A phenylalanine near the start of the target, a DUF7344 domain-containing protein from Halobacteria, offers a broad aromatic surface in a site that mixes nonpolar and charged side chains. A 72-residue minibinder meets this site with two helices. All structures and changes in binding described here come from computation, not measurement.

Target: MVALNTVFDLLRKERRRYALYHLDQQEGTVPIEELTEQVARWEDDSEDEPTTEEYERVELSLHHTHLPKTANAEFIEYDAEAGEVNVRGTPAEFEAVLTIAEVLEDGGRSE

Starting binder: SSAAELAAFLIPFIILYLLARYYKRKNGKVTITIEDDDDETEVEFDDEDSDNVLLDYVFSYFYYYYKKYYNQ

In silico complex, binder last:
């Protein structure tokens, strides 16, 4: 069981939310490079691919700030040396809030 | 029950976000007050701010609210 304030803390930043949406969709271990690509694309609403500079900025932010923050949750493991994130046993309340956030965020962007 | 408790915590979150988004879209701006310990901070959102930035602050509002009640 995870406290709701921890759930809200993890979801306070848009970039962190995008990372968590992707981690929730994947099975097993996710490389930071894959996570960076997905996050950069969701943040960039243009039809063009994000620039190399943008990918690098997103990766540095995930590596130094966001992924260590997510590792405060016991169900998320971040191996910085391997560049991999693993999610196990996601609590039901986290899944519920994450799903609601994703729906609200997608609805805001599309509508 | 556990479902009722979860709903009780999530319903105010959904309501606050949807109301804030509605007012922002209708009136061109909305203000959210974030309480941290002894002080309050007001944050104003206008049409130039994305709804995703608004979502960040709604999450922060509830983070500080529940932190006060769970981490006392």
């Amino acid at each position: 069981m995870v406290a709701l304030n921890t759930v809200f803390d993890l979801l306070r930043k848009e970039r962190r939310r995008y990372a968590l949406y992707h981690l929730d969709q994947q099975e097993g271990t996710v490389p930071i490079e894959e996570l960076t690509e997905q996050v950069a694309r969701w943040e960039d609403d243009s039809e063009d691919e994000p620039t190399t500079e943008e990918y690098e900025r997103v990766e540095l932010s995930l590596h130094h700030t966001h992924l260590p923050k997510t590792a405060n949750a016991e169900f998320i493991e971040y191996d910085a040396e391997a560049g991999e994130v693993n999610v196990r046993g996601t609590p039901a309340e986290f899944e519920a809030v994450l799903t609601i956030a994703e729906v609200l965020e997608d609805g805001g962007r599309s509508e | 029950s556990s479902a009722a408790e979860l709903a009780a915590f999530l319903i105010p979150f959904i309501i606050l976000y949807l109301l804030a988004r509605y007012y922002k879209r209708k009136n061109g701006k909305v203000t959210i007050t974030i309480e941290d310990d002894d002080d309050e901070t007001e944050v104003e959102f206008d049409d130039e701010d994305s709804d995703n930035v608004l979502l960040d602050y709604v999450f922060s509002y509830f983070y500080y609210y529940y932190k006060k009640y769970y981490n006392q």

Binder helix 1 lies against target L4, F8, V97, I100 and L104. Helix 2 also covers target F8 and reaches the charged R12, E14, R17 and E105. Each candidate makes one or more swaps in the current lead, the best binder up to that point.

## Candidate 1: N52→S

N52→S leaves the binder's predicted hold tighter than at the start, and is kept. Asparagine hydrogen-bonds to target E14 and Y18, whereas the shorter serine bonds to target E105 and retains the backbone bond to target R17. The small hydroxyl may fit this polar spot better, although binder Y64 loses its hydrogen bond to target R12.

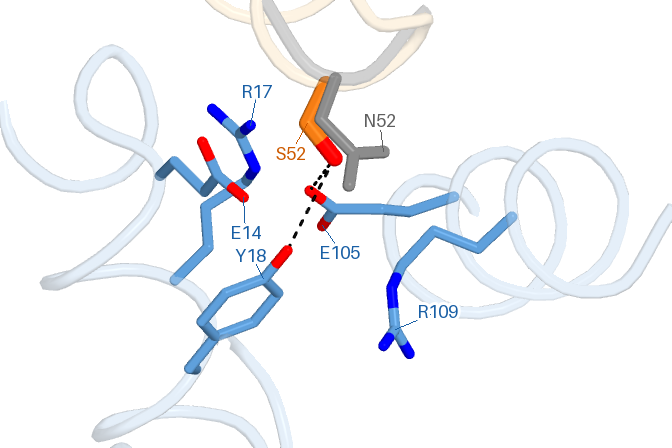
N52→S, with the old side chain gray, the new one orange, and target E14, R17, Y18 and E105 blue. Here and below, any dashes link polar atoms that lie close in one sampled model; the text counts only contacts that most of the models share.

## Candidate 2: Y17→F

The Y17→F variant is predicted to bind about as tightly as the current lead, which stays. Either ring rests on target L104, suggesting that the hydroxyl adds little. Binder R25 loses a hydrogen bond to the target G108 backbone at no evident cost.

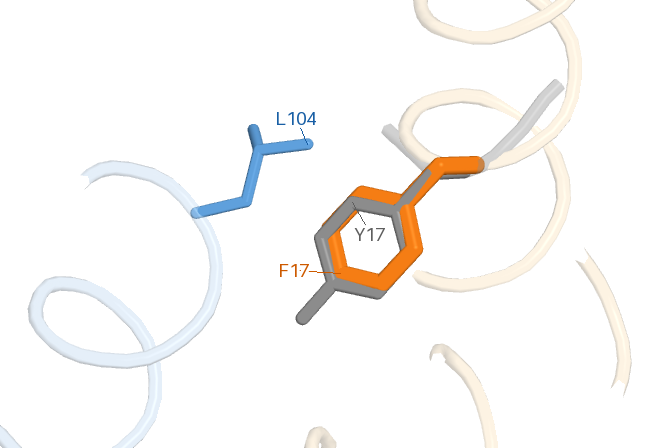
Y17→F beside target L104.

## Candidate 3: L55→V

Where L55→V is made, predicted affinity slips, so leucine stays. From helix 2, leucine spans target R17 and E105, while valine reaches only the arginine. Its shorter reach may be the cost, despite a new hydrogen bond from binder Y17 to the target L104 backbone.

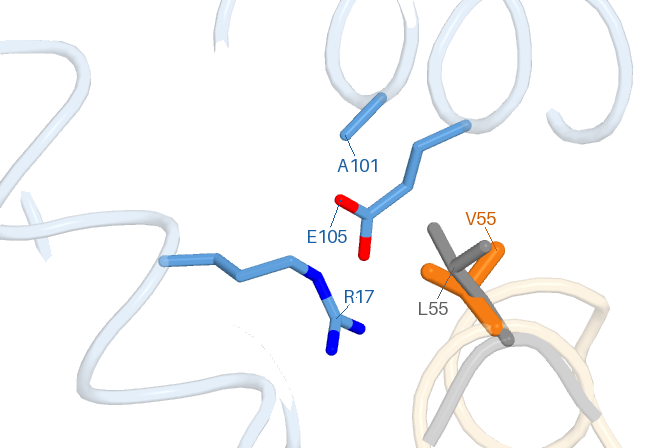
L55→V with target R17, A101 and E105.

## Candidate 4: Y17→L

In modelled binding, Y17→L underperforms the current lead and is dropped. Tyrosine lies against target L104, but the leucine variant cannot be placed reliably. Since phenylalanine is tolerated, this position may prefer a flat ring.

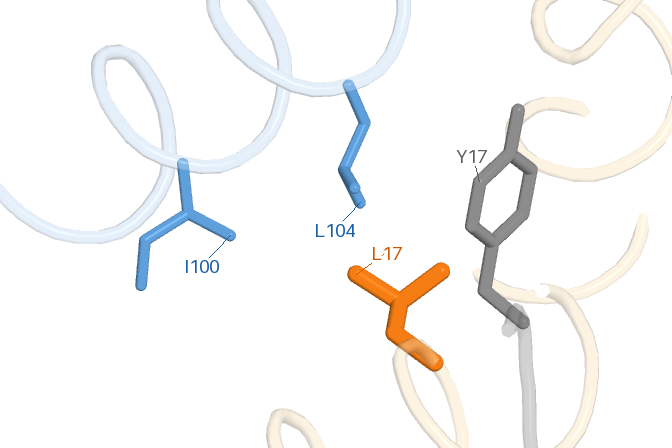
Y17→L with target I100 and L104.

## Candidate 5: F9→D

F9→D tightens the predicted hold and joins the current lead. Both side chains touch target L4 from helix 1, so the contacts do not explain why a small acid does better than the ring.

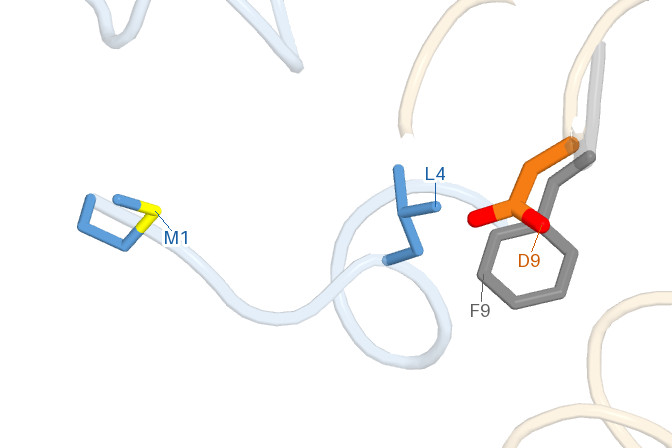
F9→D with target M1 and L4.

## Candidate 6: L16→F, S60→E, N71→L

The variant with L16→F, S60→E and N71→L is expected to bind more tightly than the current lead, and all three swaps carry forward. Serine's hydrogen bond to target R12 gives way to a glutamate that lies along the arginine and forms a salt bridge. Binder positions 16 and 71 have no lasting target contact before or after. Elsewhere, binder L10 gains target L4 and binder Y63 loses target F8. The charge pair is a plausible contributor, but no swap is tested alone.

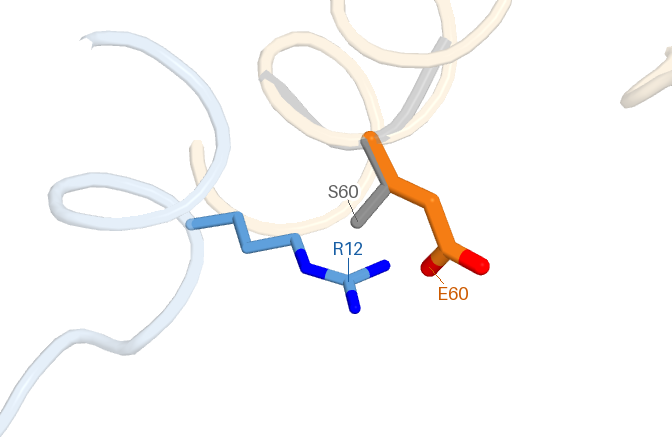
S60→E beside target R12.

## Candidate 7: F59→Y, Y66→R

Where F59→Y and Y66→R are made, computed affinity falls steeply, and neither is kept. Binder F59 nestles among target F8, L11, R12, R17, V97 and A101, while binder Y66 covers target L4, N5 and F8. The variant has no dependable placement. Burying a hydroxyl or bringing a charge to largely nonpolar surroundings could each be costly.

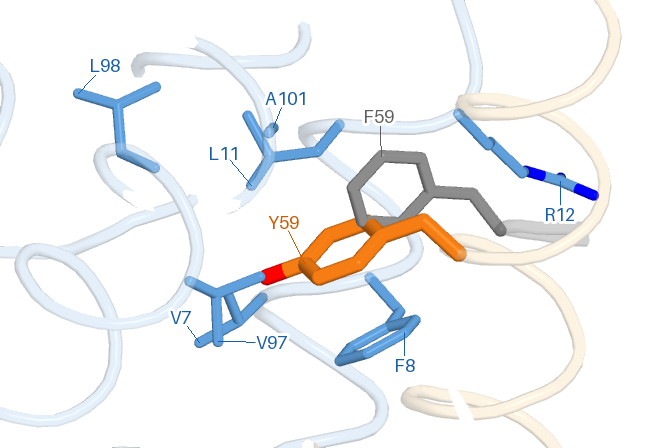
F59→Y, overlaid on the earlier design's pose, with target F8, L11, R12, V97 and A101.

## Candidate 8: L55→K

The predicted binding of L55→K falls far short of the current lead, so the swap is dropped. Leucine sits against target R17 and E105; where lysine would sit is uncertain. Its charge may be unwelcome beside the arginine, in space that a nonpolar side chain fills well.

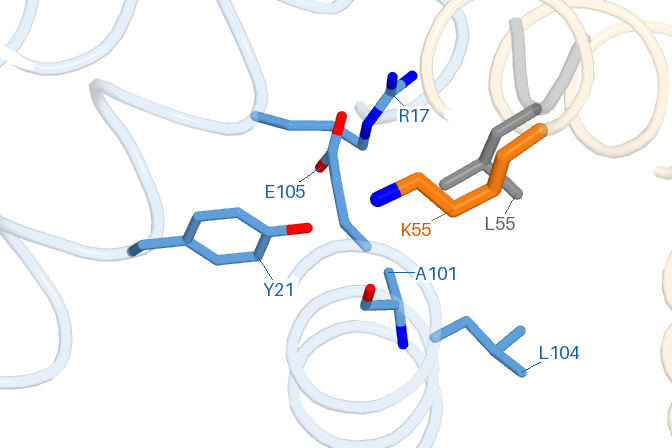
L55→K, overlaid on the earlier design's pose, with target R17, A101, L104 and E105.

## Candidate 9: L55→Y, E60→Q, Y63→W

L55→Y, E60→Q and Y63→W leave the predicted hold far looser, and the current lead stands. No trustworthy arrangement emerges. Neutral glutamine cannot keep the salt bridge to target R12, tyrosine may crowd target R17 and E105, and tryptophan may fit poorly against target N5, D9 and R12. These effects cannot be separated.

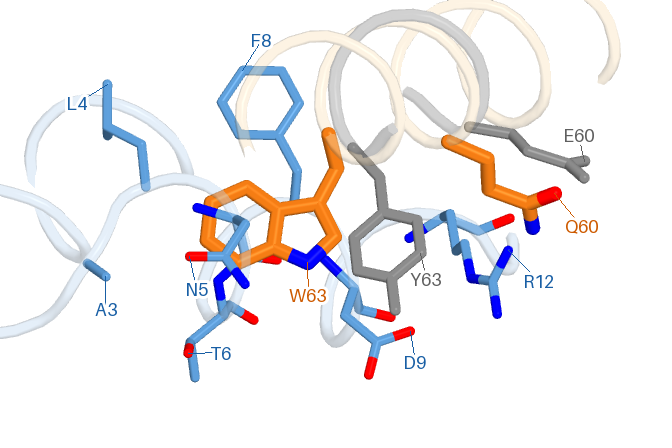
Y63→W and E60→Q, overlaid on the earlier design's pose, with target N5, F8, D9 and R12.

## Candidate 10: K26→R, Y63→K, Y70→F

The variant with K26→R, Y63→K and Y70→F is modelled to bind less tightly than the current lead and is set aside. Binder position 63 trades target N5 for F8 and gains a salt bridge to target D9, but its new charge lies near target R12, which may repel it. Binder position 70 lets go of target A3 and L4, while position 26 stays off the interface. Either helix 2 swap could account for the loss.

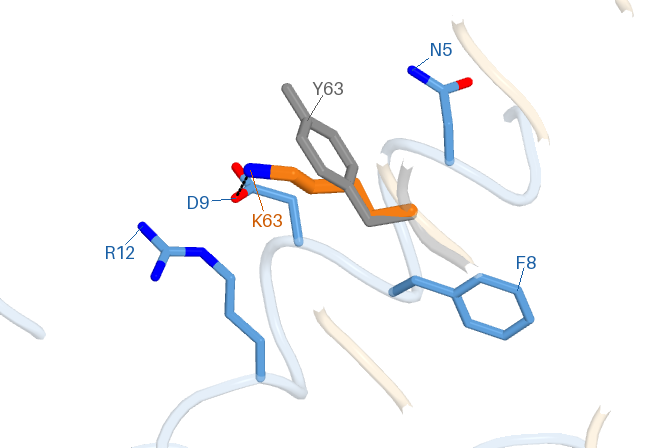
Y63→K with target N5, F8, D9 and R12.

## Candidate 11: R25→N, Y66→L

With R25→N and Y66→L, expected affinity slips, and both are discarded. Asparagine gives up the arginine's salt bridge to target E111 and its hydrogen bond to the target G108 backbone. Leucine still covers target L4, N5 and F8. The lost polar links are a possible cause, though packing also thins at binder L10, F13 and Y70.

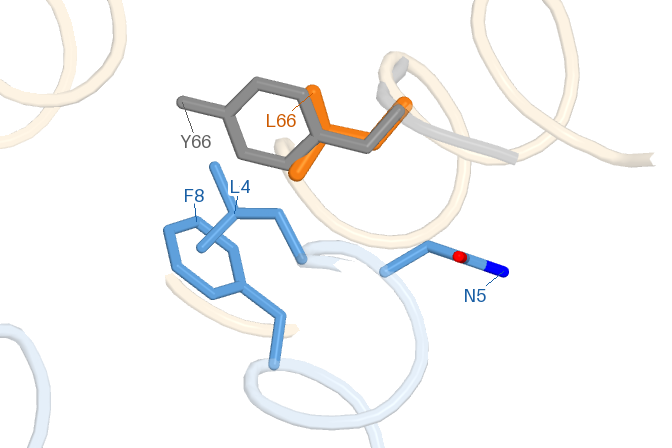
Y66→L with target L4, N5 and F8.

## Candidate 12: S52→T, F62→L, Y64→F

Together, S52→T, F62→L and Y64→F greatly underperform the current lead in predicted binding and are not kept. Threonine hydrogen-bonds to target E14 instead of E105. Binder position 62 still meets target F8, and position 64 still only grazes target R12. Binder D9 and L10 lose target L4, and binder F13 loses target F8, as new contacts form with target A92, V97 and L104. This suggests a shift of helix 1 that cannot be traced to one swap.

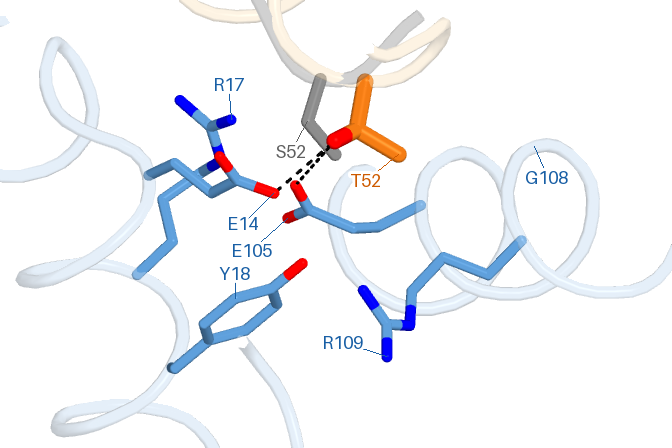
S52→T with target E14, R17, E105 and R109.

## Candidate 13: Y17→M, L18→W

Y17→M and L18→W loosen the computed hold, so the current lead stays. Both original residues lean on target L104. Methionine keeps that contact, but tryptophan finds no steady partner, and binder F13 moves from target L104 to I100. A poorer fit around the target leucine may be responsible, even though binder R21 now touches it.

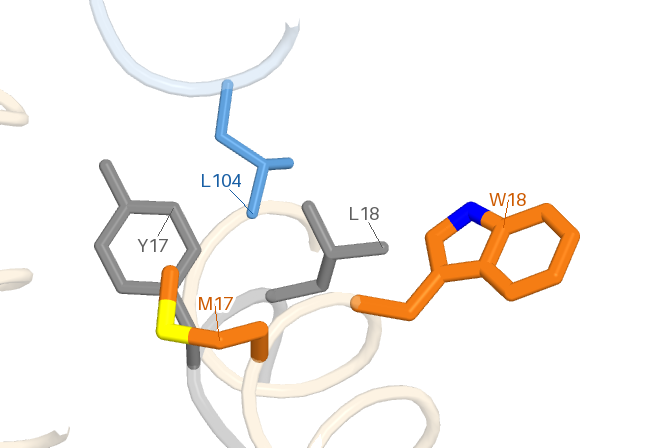
Y17→M and L18→W beside target L104.

## Candidate 14: Y63→P

The Y63→P variant is predicted to bind far less tightly than the current lead and is dropped. Tyrosine covers target N5, D9 and R12, whereas proline only brushes the asparagine. Proline lacks the backbone hydrogen that a helix relies on, so it probably distorts helix 2. Contacts lost as far away as binder L10, F13 and S52 fit that reading.

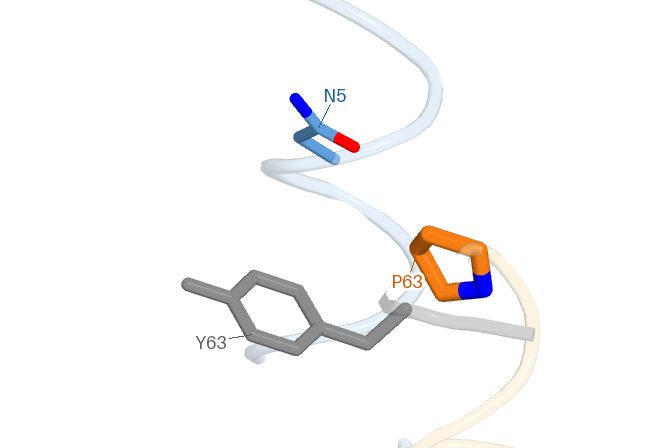
Y63→P beside target N5, with the old binder overlaid on the new pose.

## Candidate 15: F45→L, F59→L

Where F45→L and F59→L are made, predicted affinity climbs, and both enter the current lead. Binder L59 keeps target F8, L11, R12 and R17 but no longer reaches V97 or A101. Binder L55 picks up target A101, binder F13 gains target I100, and binder S52 adds a hydrogen bond to target Y18. The smaller side chain may let its neighbours settle closer. Binder position 45, on a strand, has no regular target contact either way, but could act through the fold.

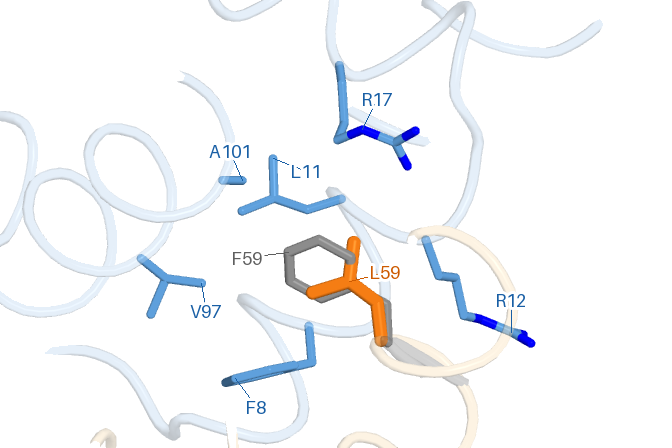
F59→L with target F8, L11, R12, R17, V97 and A101.

## Candidate 16: L6→N

In computed binding, L6→N underperforms the current lead and is left out. Leucine tucks against target L4, E93 and A96, while polar asparagine holds none of them, probably freeing this end of helix 1. Binder S52 also loses its bond to target Y18.

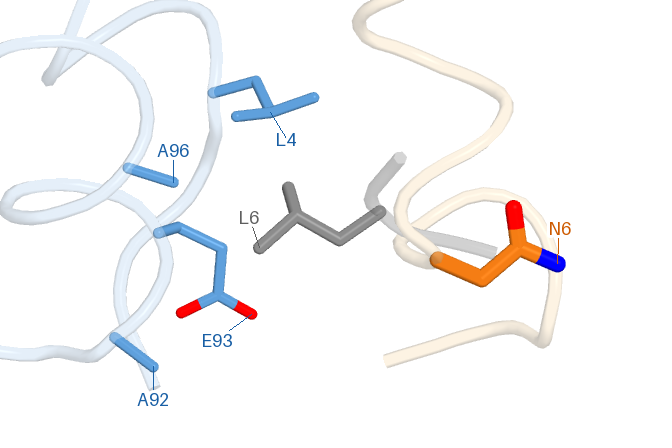
L6→N with target L4, A92, E93 and A96.

## Candidate 17: Y63→A

Y63→A leaves the predicted hold about as it was, and the current lead keeps its tyrosine. Alanine retains target F8 and D9 while giving up N5 and R12. The ring appears dispensable, which supports the idea that proline's cost lies in the backbone.

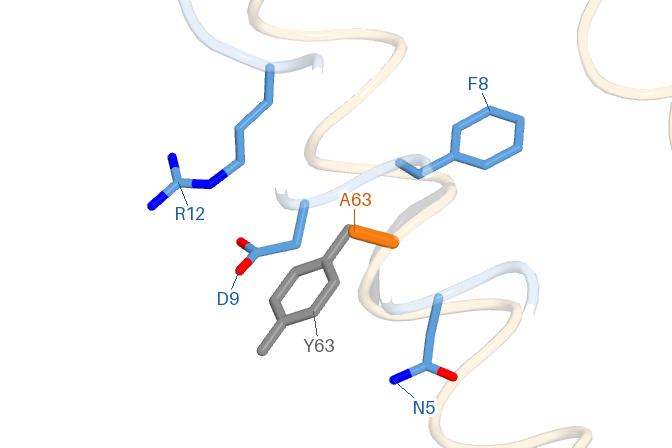
Y63→A with target N5, F8, D9 and R12.

## What this target wants

The best design is candidate 15, which carries F9→D, L16→F, F45→L, N52→S, F59→L, S60→E and N71→L. It is predicted to bind far better than the start, with a confidently modelled interface.

Final binder: SSAAELAADLIPFIIFYLLARYYKRKNGKVTITIEDDDDETEVELDDEDSDSVLLDYVLEYFYYYYKKYYLQ

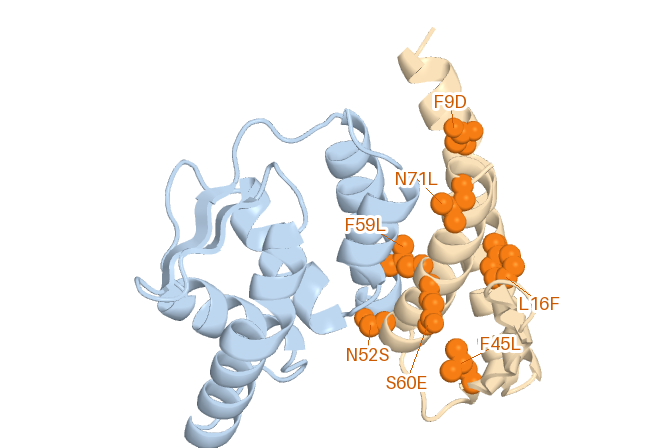
The final complex, with the target pale blue, the binder pale orange and side chains changed from the start as orange spheres.

The predictions favor a nonpolar face on helix 1, where binder L6, L10, F13, I14, Y17 and L18 cover target L4, F8 and the surface from A96 to L104. Binder position 6 prefers leucine to asparagine, and position 17 does best with an aromatic ring. On helix 2, the favored design has leucines at 55 and 59, with binder L59, F62, Y63 and Y66 gathered around target F8, though alanine serves about as well at 63.

Around this core, the predictions favor a small hydroxyl at binder position 52 and complementary charges: binder D56 with target R17, binder E60 with target R12, and binder R21 and R25 with target E111. None of these charge pairs is tested in isolation.

The clearest things to avoid in the binder are a shortened or positively charged side chain at 55 and proline at 63. Tyrosine at 59 with arginine at 66 also fares very poorly in prediction, though that evidence applies only to the pair.